Engineer: The target is a predicted kinase from Micromonosporaceae, possibly one domain of it. Its sequence is: MTDHPRLPSPQGLAGNTTLDPAATGNTTVPQLVVLIGPAGAGKSTYAAARYQPHQVYSLDQLRAVVADDDCDQDATTDARAILAAILEARLSRRLVTVVDATNAGVADRAWLLALAGRHQVPATAVVFTTPLRVCLARQANRPGPAPGRRWGRAVQAAAVVEQHVRTQAALATLTAEGFTHVTEIDTHADVL
The first parent is a 63-residue minibinder: MAKYDIDSRRLLFELFFDNPEEFEEFIEELRKRPEDDDEGSEELREFIEQLEEYYRKYREENQ

Co-folded model of the target and the binder:
Amino acid sequence: MTDHPRLPSPQGLAGNTTLDPAATGNTTVPQLVVLIGPAGAGKSTYAAARYQPHQVYSLDQLRAVVADDDCDQDATTDARAILAAILEARLSRRLVTVVDATNAGVADRAWLLALAGRHQVPATAVVFTTPLRVCLARQANRPGPAPGRRWGRAVQAAAVVEQHVRTQAALATLTAEGFTHVTEIDTHADVL
Amino acid sequence: MAKYDIDSRRLLFELFFDNPEEFEEFIEELRKRPEDDDEGSEELREFIEQLEEYYRKYREENQ
């Protein structure tokens, strides 16, 4: 009888408890998984392929939870407060938890790392190195909300460029910031 | 910090090719994003400078 629900033995479980060498590690080990990358990099698709829906928390989805319109920038403060509460509850239980947001800024990552550290849960960075041109092209084909001004291509493209540049800069500092594992993912070949 | 290739700059230009005013709006939005003492801001300023130079040269050659 080997119905052990924790880490599998080398030959004890069938299935994909650990993906090939590109995997983000053991999905049953307590950890905070921080996705890092620009809009259009493939973060949500990556998370959906590897984690259960109740393990993944998207800042865009939480803005929609608090404000219906997932493009509502005024709801970001409320969405972050809800995210923090979710993380406190899940990490106090030592549950695998994925944060799906750009996380391109040092401050955005620092509070997540501090929260994981308070619960003695290791943090893993999954950095999306998808080329800028691919991120831009993916976002350009996306209908956006239509506020009273041309929200559209100029503002959206500026955000993607900023996020991409900051994501690339983060690669040099992530281990020093406190991530115990850093994995790079390029989704340019993926169908999203 | 990796340097950005010509294809990325070309794609940005093609997004705004028929509307130079929208390209200027994009650049103005991008210029607002670097901050003092912020990681990544110097890299972003460099990206903006290179993009502006690419655009200026393109306009001169096609005027």
């Amino acid at each position: 009888m080997t119905d052990h629900p924790r880490l599998p033995s080398p030959q004890g479980l069938a299935g994909n408890t650990t993906l090939d060498p590109a995997a983000t590690g053991n999905t049953t080990v307590p950890q905070l998984v921080v996705l890092i990358g620009p809009a259009g990099a493939g973060k949500s698709t990556y998370a959906a392929a590897r984690y259960q829906p109740h393990q993944v928390y998207s800042l865009d989805q939480l803005r929609a939870v608090v404000a219906d319109d997932d493009c509502d920038q005024d709801a970001t403060t409320d969405a972050r407060a809800i995210l923090a509460a979710i993380l406190e509850a899940r990490l106090s239980r030592r549950l695998v938890t994925v944060v799906d947001a750009t996380n391109a800024g040092v401050a955005d990552r620092a509070w997540l790392l501090a929260l994981a550290g308070r619960h003695q849960v290791p943090a893993t960075a999954v950095v999306f190195t998808t080329p800028l041109r691919v991120c831009l092209a993916r976002q350009a084909n996306r209908p956006g909300p239509a506020p009273g001004r041309r929200w559209g291509r100029a503002v959206q493209a500026a955000a993607v460029v900023e996020q991409h540049v900051r994501t690339q800069a983060a690669l040099a500092t992530l281990t020093a910031e406190g991530f115990t594992h850093v994995t790079e993912i390029d989704t340019h070949a993926d169908v999203l | 910090m990796a340097k950005y290739d010509i294809d990325s700059r070309r794609l940005l230009f093609e997004l705004f090719f028929d509307n130079p005013e929208e390209f200027e709006e994009f650049i103005e939005e991008l210029r607002k994003r670097p901050e003092d003492d912020d990681e990544g801001s110097e890299e972003l300023r460099e990206f903006i400078e290179q993009l502006e130079e690419y655009y200026r040269k393109y306009r001169e050659e096609n005027q």
Structures and binding effects alike are computed here; nothing has been measured in a lab.
First step: L30->F, in the binder's helix 2. Is this variant worse at binding than the parent?

Analyst: Yes, far worse by prediction, so the parent stays. L30 packs on the target's A158 and V161, and F30 still does. The change shows up next door. The binder's R33 stops packing on the target's A158 and A159, loses its backbone H-bond to the target's R166, and now sits near that arginine with like charge. A likely reason is that the bulkier ring fits poorly here and disturbs R33.

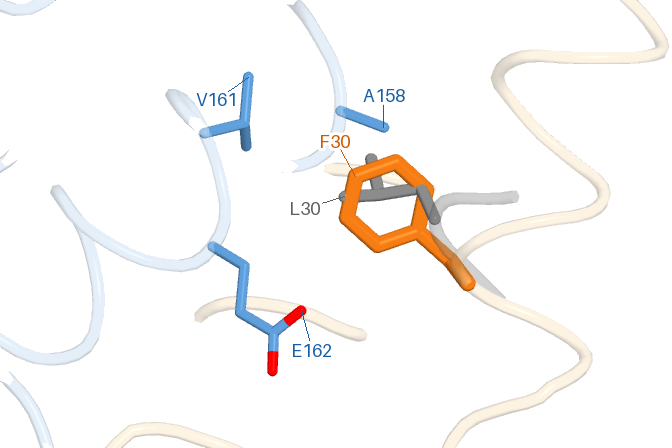
L30->F with the target's A158, V161 and E162; the old side chain is gray, the new one orange and the target's residues blue. Only one of the repeated predictions is pictured each time, with dashes for its possible hydrogen bonds; the text goes by what most predictions agree on, which may be fewer bonds.

Engineer: Next, three replacements on that same parent: F16->Q in helix 1, with D38->S and E43->D in helix 3. True or false: this variant would outperform the parent in binding the target.

Analyst: False; it is predicted to underperform, and the parent stays. F16 packs on the target's R153, A154 and A157. Q16 keeps only a backbone H-bond to R153. At 38, a salt bridge with the target's R166 gives way to H-bonds from the serine's backbone and side chain. D43, like E43, only grazes the target's V165 and A169. The binder's Y4 and S8 also stop packing on the target's L132. Swapping a nonpolar ring for a polar side chain probably costs packing, but the three replacements can't be separated.

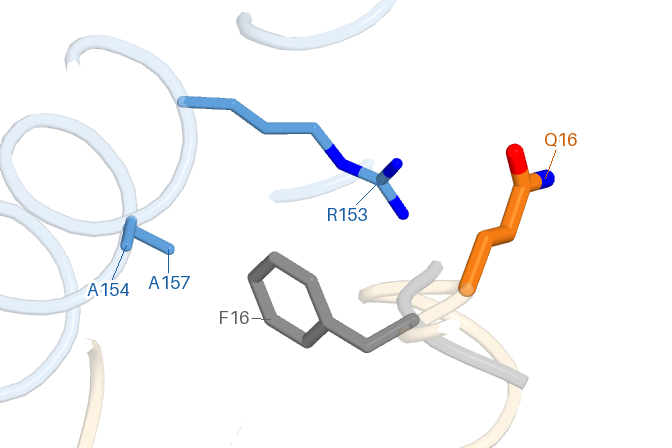
F16->Q with the target's R153, A154 and A157.

Engineer: The next step combines L11->I in helix 1, F26->S in helix 2, and L44->E and F47->H in helix 3. Does the binder become less sticky toward the target?

Analyst: Yes, much less sticky in the model, and the parent is unchanged. All four parent residues pack on the target: L11 on R133, L136 and A137; F26 on A154, A157, A158 and V161; L44 on E162 and V165; F47 on L132 and V161. The variant's placement on the target is too uncertain to read new contacts. Losing nonpolar bulk at several of these sites plausibly weakens the interface, and E44 would also put a negative charge near the target's E162. Which replacement matters most is unknown.

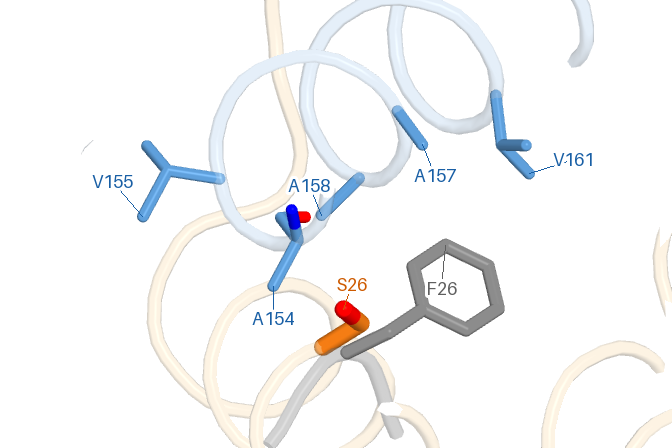
F26->S, the variant laid onto the earlier design's pose, with the target's A154, V155, A157, A158 and V161.

Engineer: Now M1->D near the start of the chain, L12->N in helix 1, L30->I in helix 2 and R33->Q in the loop after it. Compare this variant with the parent: which is expected to bind more tightly?

Analyst: The parent, by a large predicted margin, so it carries on. M1 packs on the target's V165, L12 on L136 and V161, and L30 on A158 and V161. R33 packs on A158, A159 and E162, forms a salt bridge with E162 and makes a backbone H-bond to R166. The model can't settle the variant's binding position, so its contacts stay unknown. One likely cost is charge: neutral Q33 can't form the salt bridge. The four effects remain tangled.

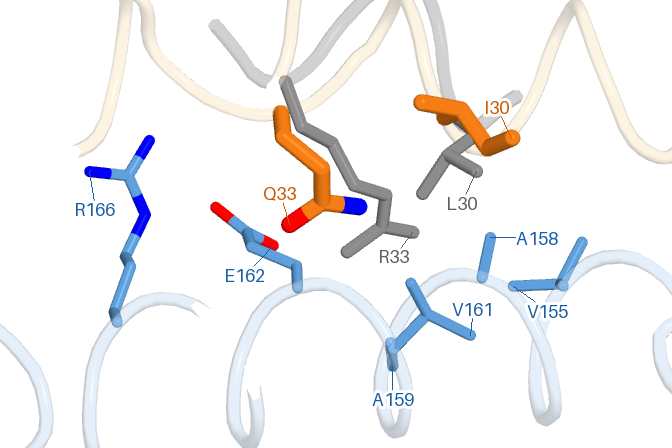
R33->Q and L30->I, the variant laid onto the earlier design's pose, with the target's V155, A158, A159, V161, E162 and R166.

Engineer: This step brings F26->I and L30->F in helix 2, plus E39->L and E43->G in helix 3. Is it worse at binding than the parent?

Analyst: Yes, far worse as predicted, and the parent holds. F26 covers the target's A154, A157, A158 and V161, while L30 packs on the last two. E39 lightly meets A169 and T173, and E43 lightly meets V165 and A169. No reliable arrangement emerges for the variant. L30->F alone already gave a large predicted loss, so it may explain much of this one; what the other three add can't be told.

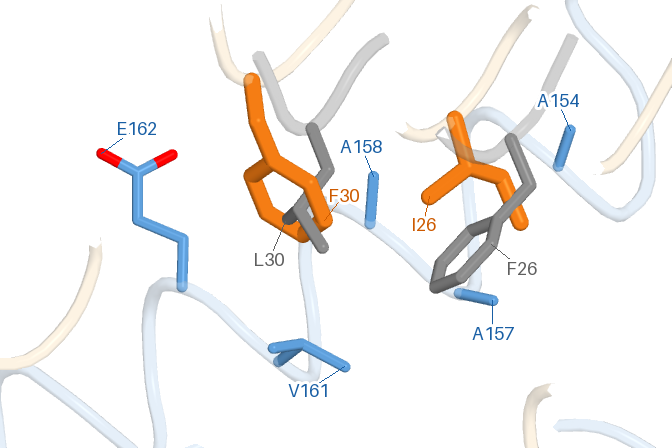
F26->I and L30->F with the target's A154, A157, A158, V161 and E162.

Engineer: Next come S8->F and L11->Q in helix 1, and E39->D in helix 3. True or false: this variant would outperform the parent.

Analyst: False; the two are predicted to tie, and the parent is kept. F8 packs on the target's L132, as S8 does. Q11 holds on to R133 but drops L136 and A137. D39 loses E39's light touch on the target. Elsewhere, the binder's Y4 loses an H-bond to the backbone of V165, and L12 stops packing on L136. Those losses would suggest a weaker binder, so the contacts don't explain the tie.

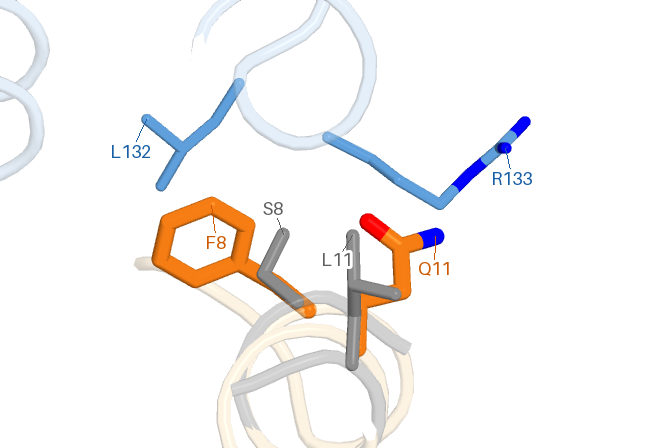
L11->Q and S8->F, the old binder laid onto the new pose, with the target's L132 and R133.

Engineer: What about L15->R in helix 1, E25->F in helix 2 and S41->A in helix 3? Does the binder become less sticky toward the target?

Analyst: Yes, the prediction is a large loss, and the parent remains. L15 makes a backbone H-bond to the target's R153, E25 packs on A154, and S41 H-bonds to R166. The variant has no dependable predicted placement. R15 would bring positive charge close to R153, a plausible source of repulsion, while A41 can't make the serine's side-chain H-bond. The blame can't be divided.

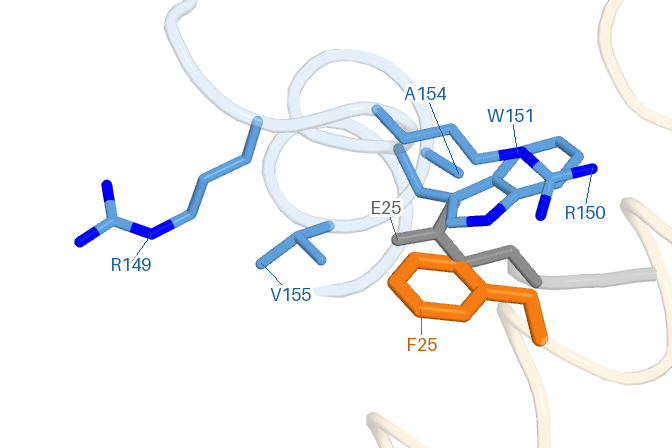
E25->F with the target's R149, R150, W151, A154 and V155.

Engineer: The next four are D7->S in helix 1, E22->Q in helix 2, and E43->Y and L44->I in helix 3. Compare this variant with the parent: which should bind the target more tightly?

Analyst: The parent is the tighter of the two by prediction, and it stays. E22 forms a salt bridge with the target's R153; Q22 only brushes R153 and A154. L15's backbone H-bond to R153 goes too. Y43 newly packs on V165, I44 still packs on E162 and V165, and position 7 merely grazes R133 either way. Losing the charge pairing at 22 is a reasonable suspect, though this step doesn't isolate it.

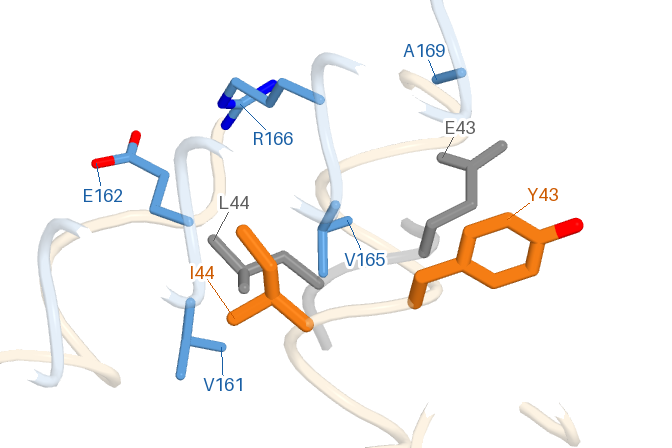
L44->I and E43->Y with the target's V161, E162, V165, R166 and A169.

Engineer: Now D7->L and L11->Y in helix 1, with E35->K in the loop before helix 3. Is this variant worse at binding than the parent?

Analyst: No, it is predicted to be better, and it becomes the new parent. D7 hardly meets the target's R133, whereas L7 packs on it. Y11 packs on R133, L136 and A137, just as L11 does. E35 has a marginal contact with R166, and K35 has no steady one. The added nonpolar and aromatic surface beside R133 probably helps, but the three replacements share the credit.

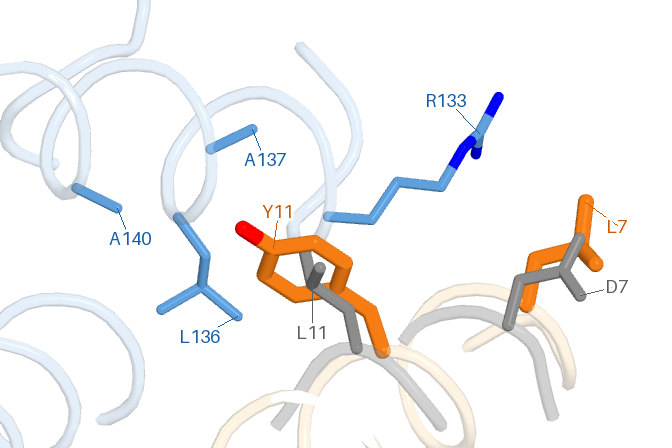
L11->Y and D7->L with the target's R133, L136, A137 and A140.

Engineer: On that new parent: D5->Q in the first loop, L30->K in helix 2, P34->R in the loop after it and F47->I in helix 3. True or false: this variant would outperform the parent.

Analyst: False; it is predicted to do far worse, so the parent stands. D5 has a salt bridge with the target's R133, L30 packs on A158 and V161, P34 just reaches R166, and F47 packs on L132, V161 and V165. The variant's pose is too doubtful to give contacts. Likely costs include the lost charge pairing at 5 and a charged lysine facing nonpolar A158 and V161, but nothing here ranks them.

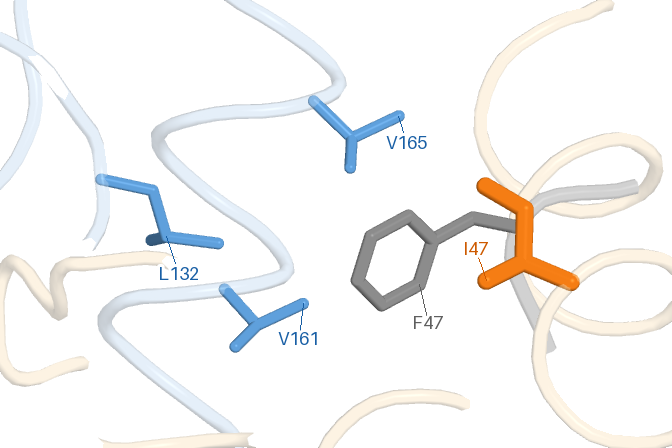
F47->I, the variant laid onto the earlier design's pose, with the target's L132, V161 and V165.

Engineer: The next step has S8->D in helix 1, E29->D in helix 2, and G40->F and E43->M in helix 3. Does the binder become less sticky toward the target?

Analyst: No, stickier, according to the prediction, and this variant is the new parent. D8 keeps S8's packing on the target's L132 and its H-bond to the backbone of R133, and adds a salt bridge with R133. D29 packs on A158 instead of V155. G40 has only faint contact, but F40 packs on E162, V165 and R166. M43 packs on Q168 as well as A169. Around R166, the binder's P34 gains a backbone H-bond and D36 a salt bridge, while R33's backbone H-bond and D38's salt bridge disappear. Extra nonpolar surface and a new charge pair likely help together; this step alone can't apportion the gain.

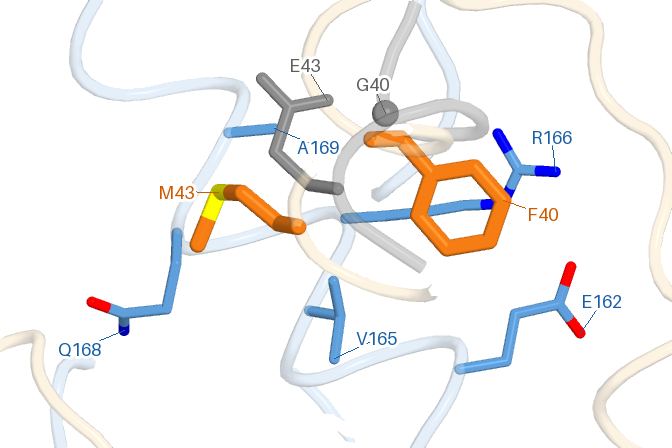
G40->F and E43->M with the target's E162, V165, R166, Q168 and A169.

Engineer: From there, K3->S in the first loop, Y11->I in helix 1, R33->N in the loop after helix 2 and M43->S in helix 3. Compare this variant with the parent: which is predicted to bind more tightly?

Analyst: The parent, by a wide predicted margin, and it is retained. Y11 packs on the target's R133, L136 and A137. R33 packs on A159 and E162 and pairs its charge with E162. M43 packs on Q168 and A169, while K3 barely reaches Q168. The variant can't be placed with confidence. Neutral N33 can't replace the salt bridge, a probable part of the loss, but the individual shares are unresolved.

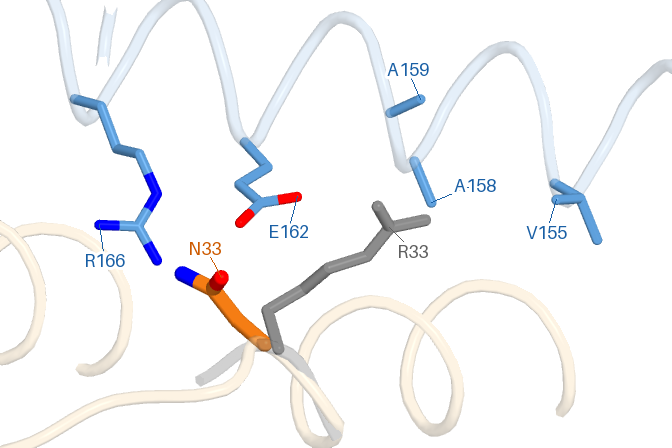
R33->N, the variant laid onto the earlier design's pose, with the target's V155, A158, A159, E162 and R166.

Engineer: A single replacement now: L15->M in helix 1. Is this variant worse at binding than the parent?

Analyst: No, the prediction has it better, and it becomes the parent. With no other replacement present, the gain belongs to this one. Yet M15 does what L15 does: it packs on the target's R153 and makes a backbone H-bond to it. Y4 even loses its H-bond to the backbone of H164. The listed contacts don't explain the improvement.

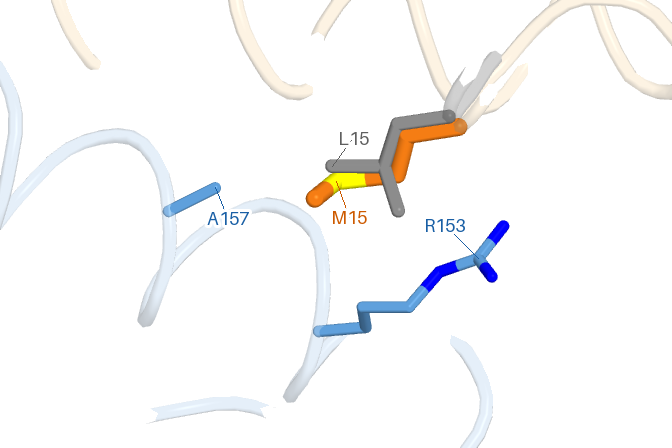
L15->M with the target's R153 and A157.

Engineer: Next, L12->V and F16->Y in helix 1, with S41->D in helix 3. True or false: this variant would outperform the parent.

Analyst: False; a large drop is predicted, and the parent keeps its place. V12 only skims the target's L136, on which L12 packs. F16 packs on A154; Y16 instead packs on L136, R153 and A157, with a side-chain H-bond to the backbone of L136 and a backbone H-bond to R153. M15 stops packing on R153. Position 41 has no steady contact before or after. Smaller V12 probably gives up some packing, but Y16 gains contacts, so the size of the drop isn't explained.

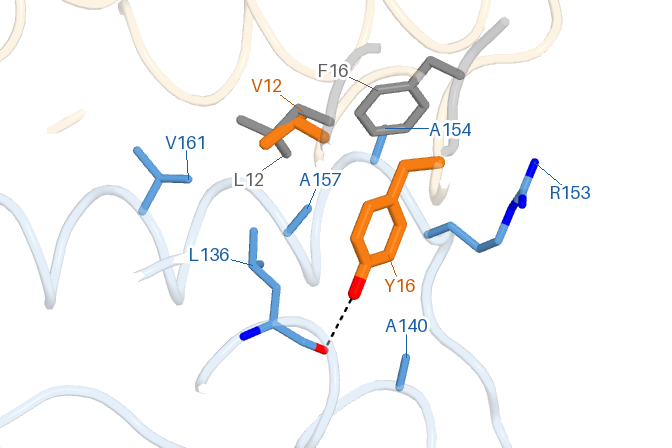
F16->Y and L12->V with the target's L136, A140, R153, A154, A157 and V161.

Engineer: And F40->G alone, in helix 3: does the binder become less sticky toward the target?

Analyst: Yes, it is predicted to bind worse, and the parent stays. F40 packs on the target's E162, V165 and R166, while G40 barely meets V165, R166 and A169. P34's backbone H-bond and D36's salt bridge, both to R166, vanish as well. Some contacts appear elsewhere: Y4 to the backbone of H164, L12 on V161 and F16 on R153. They don't make up the difference. Glycine has no side chain to cover this patch, which likely accounts for much of the loss. It also supports F40 as a contributor to the earlier gain.

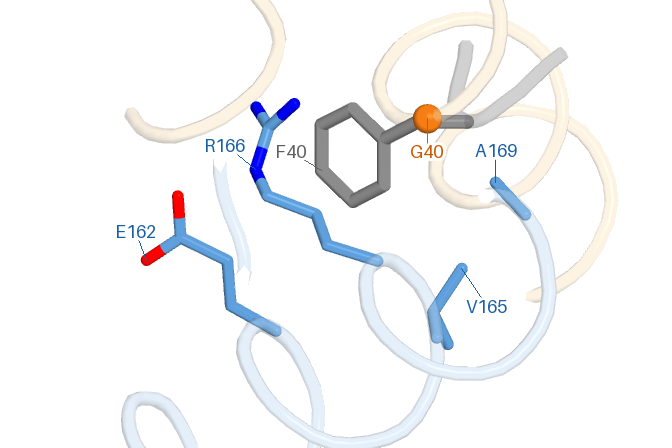
F40->G with the target's E162, V165, R166 and A169.

Engineer: Which design is best overall, and what does this target want from a binder?

Analyst: The best is the parent that came out of L15->M, predicted to bind far better than the starting design: MAKYDILDRRYLFEMFFDNPEEFEEFIEDLRKRPKDDDEFSEMLREFIEQLEEYYRKYREENQ

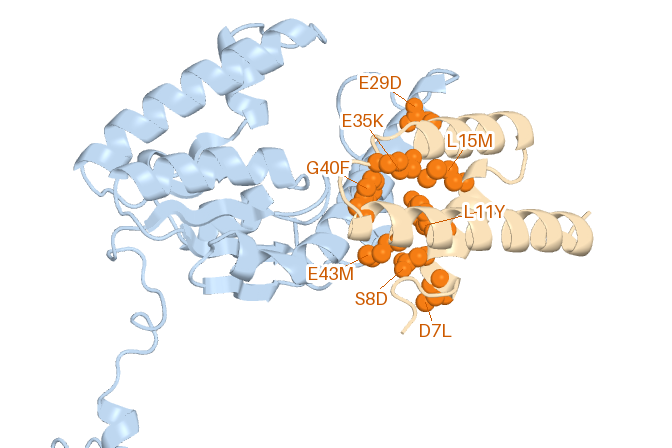
The whole final complex, with the target pale blue, the binder pale orange and the side chains that differ from the start shown as orange spheres.

The predictions favor a nonpolar core set against the target's alanine-rich helices, edged with charges that match its arginines and E162. In that core, L30 is best left as leucine: phenylalanine alone costs a lot, and isoleucine and lysine appear only in losing groups. F26 and F47 favor large aromatic side chains, and L12 favors leucine, though their replacements were never tested alone. F16 also looks worth keeping, since the groups carrying glutamine or tyrosine there both lose.

Near the target's R133, L7, D8 and Y11 belong to winning groups, so nonpolar surface, a negative charge and an aromatic ring all look welcome. Position 11 is not strict, since glutamine appears in a tie. At 15, methionine is favored on its own evidence, while arginine, beside the target's R153, appears in a group with a large loss.

For charge, the predictions favor keeping D5 opposite R133, E22 opposite R153 and R33 opposite E162; neutral replacements at all three occur only in losing groups. Near R166, D36 offers a matching negative charge. F40 has the clearest support on helix 3, because removing it alone hurts. M43 is promising but shares its credit.

What to avoid, then, is extra bulk at 30, a bare glycine at 40, polar or charged side chains in the nonpolar core, and positive charge beside the target's arginines. The last two rest mostly on grouped replacements, so they are leanings rather than rules.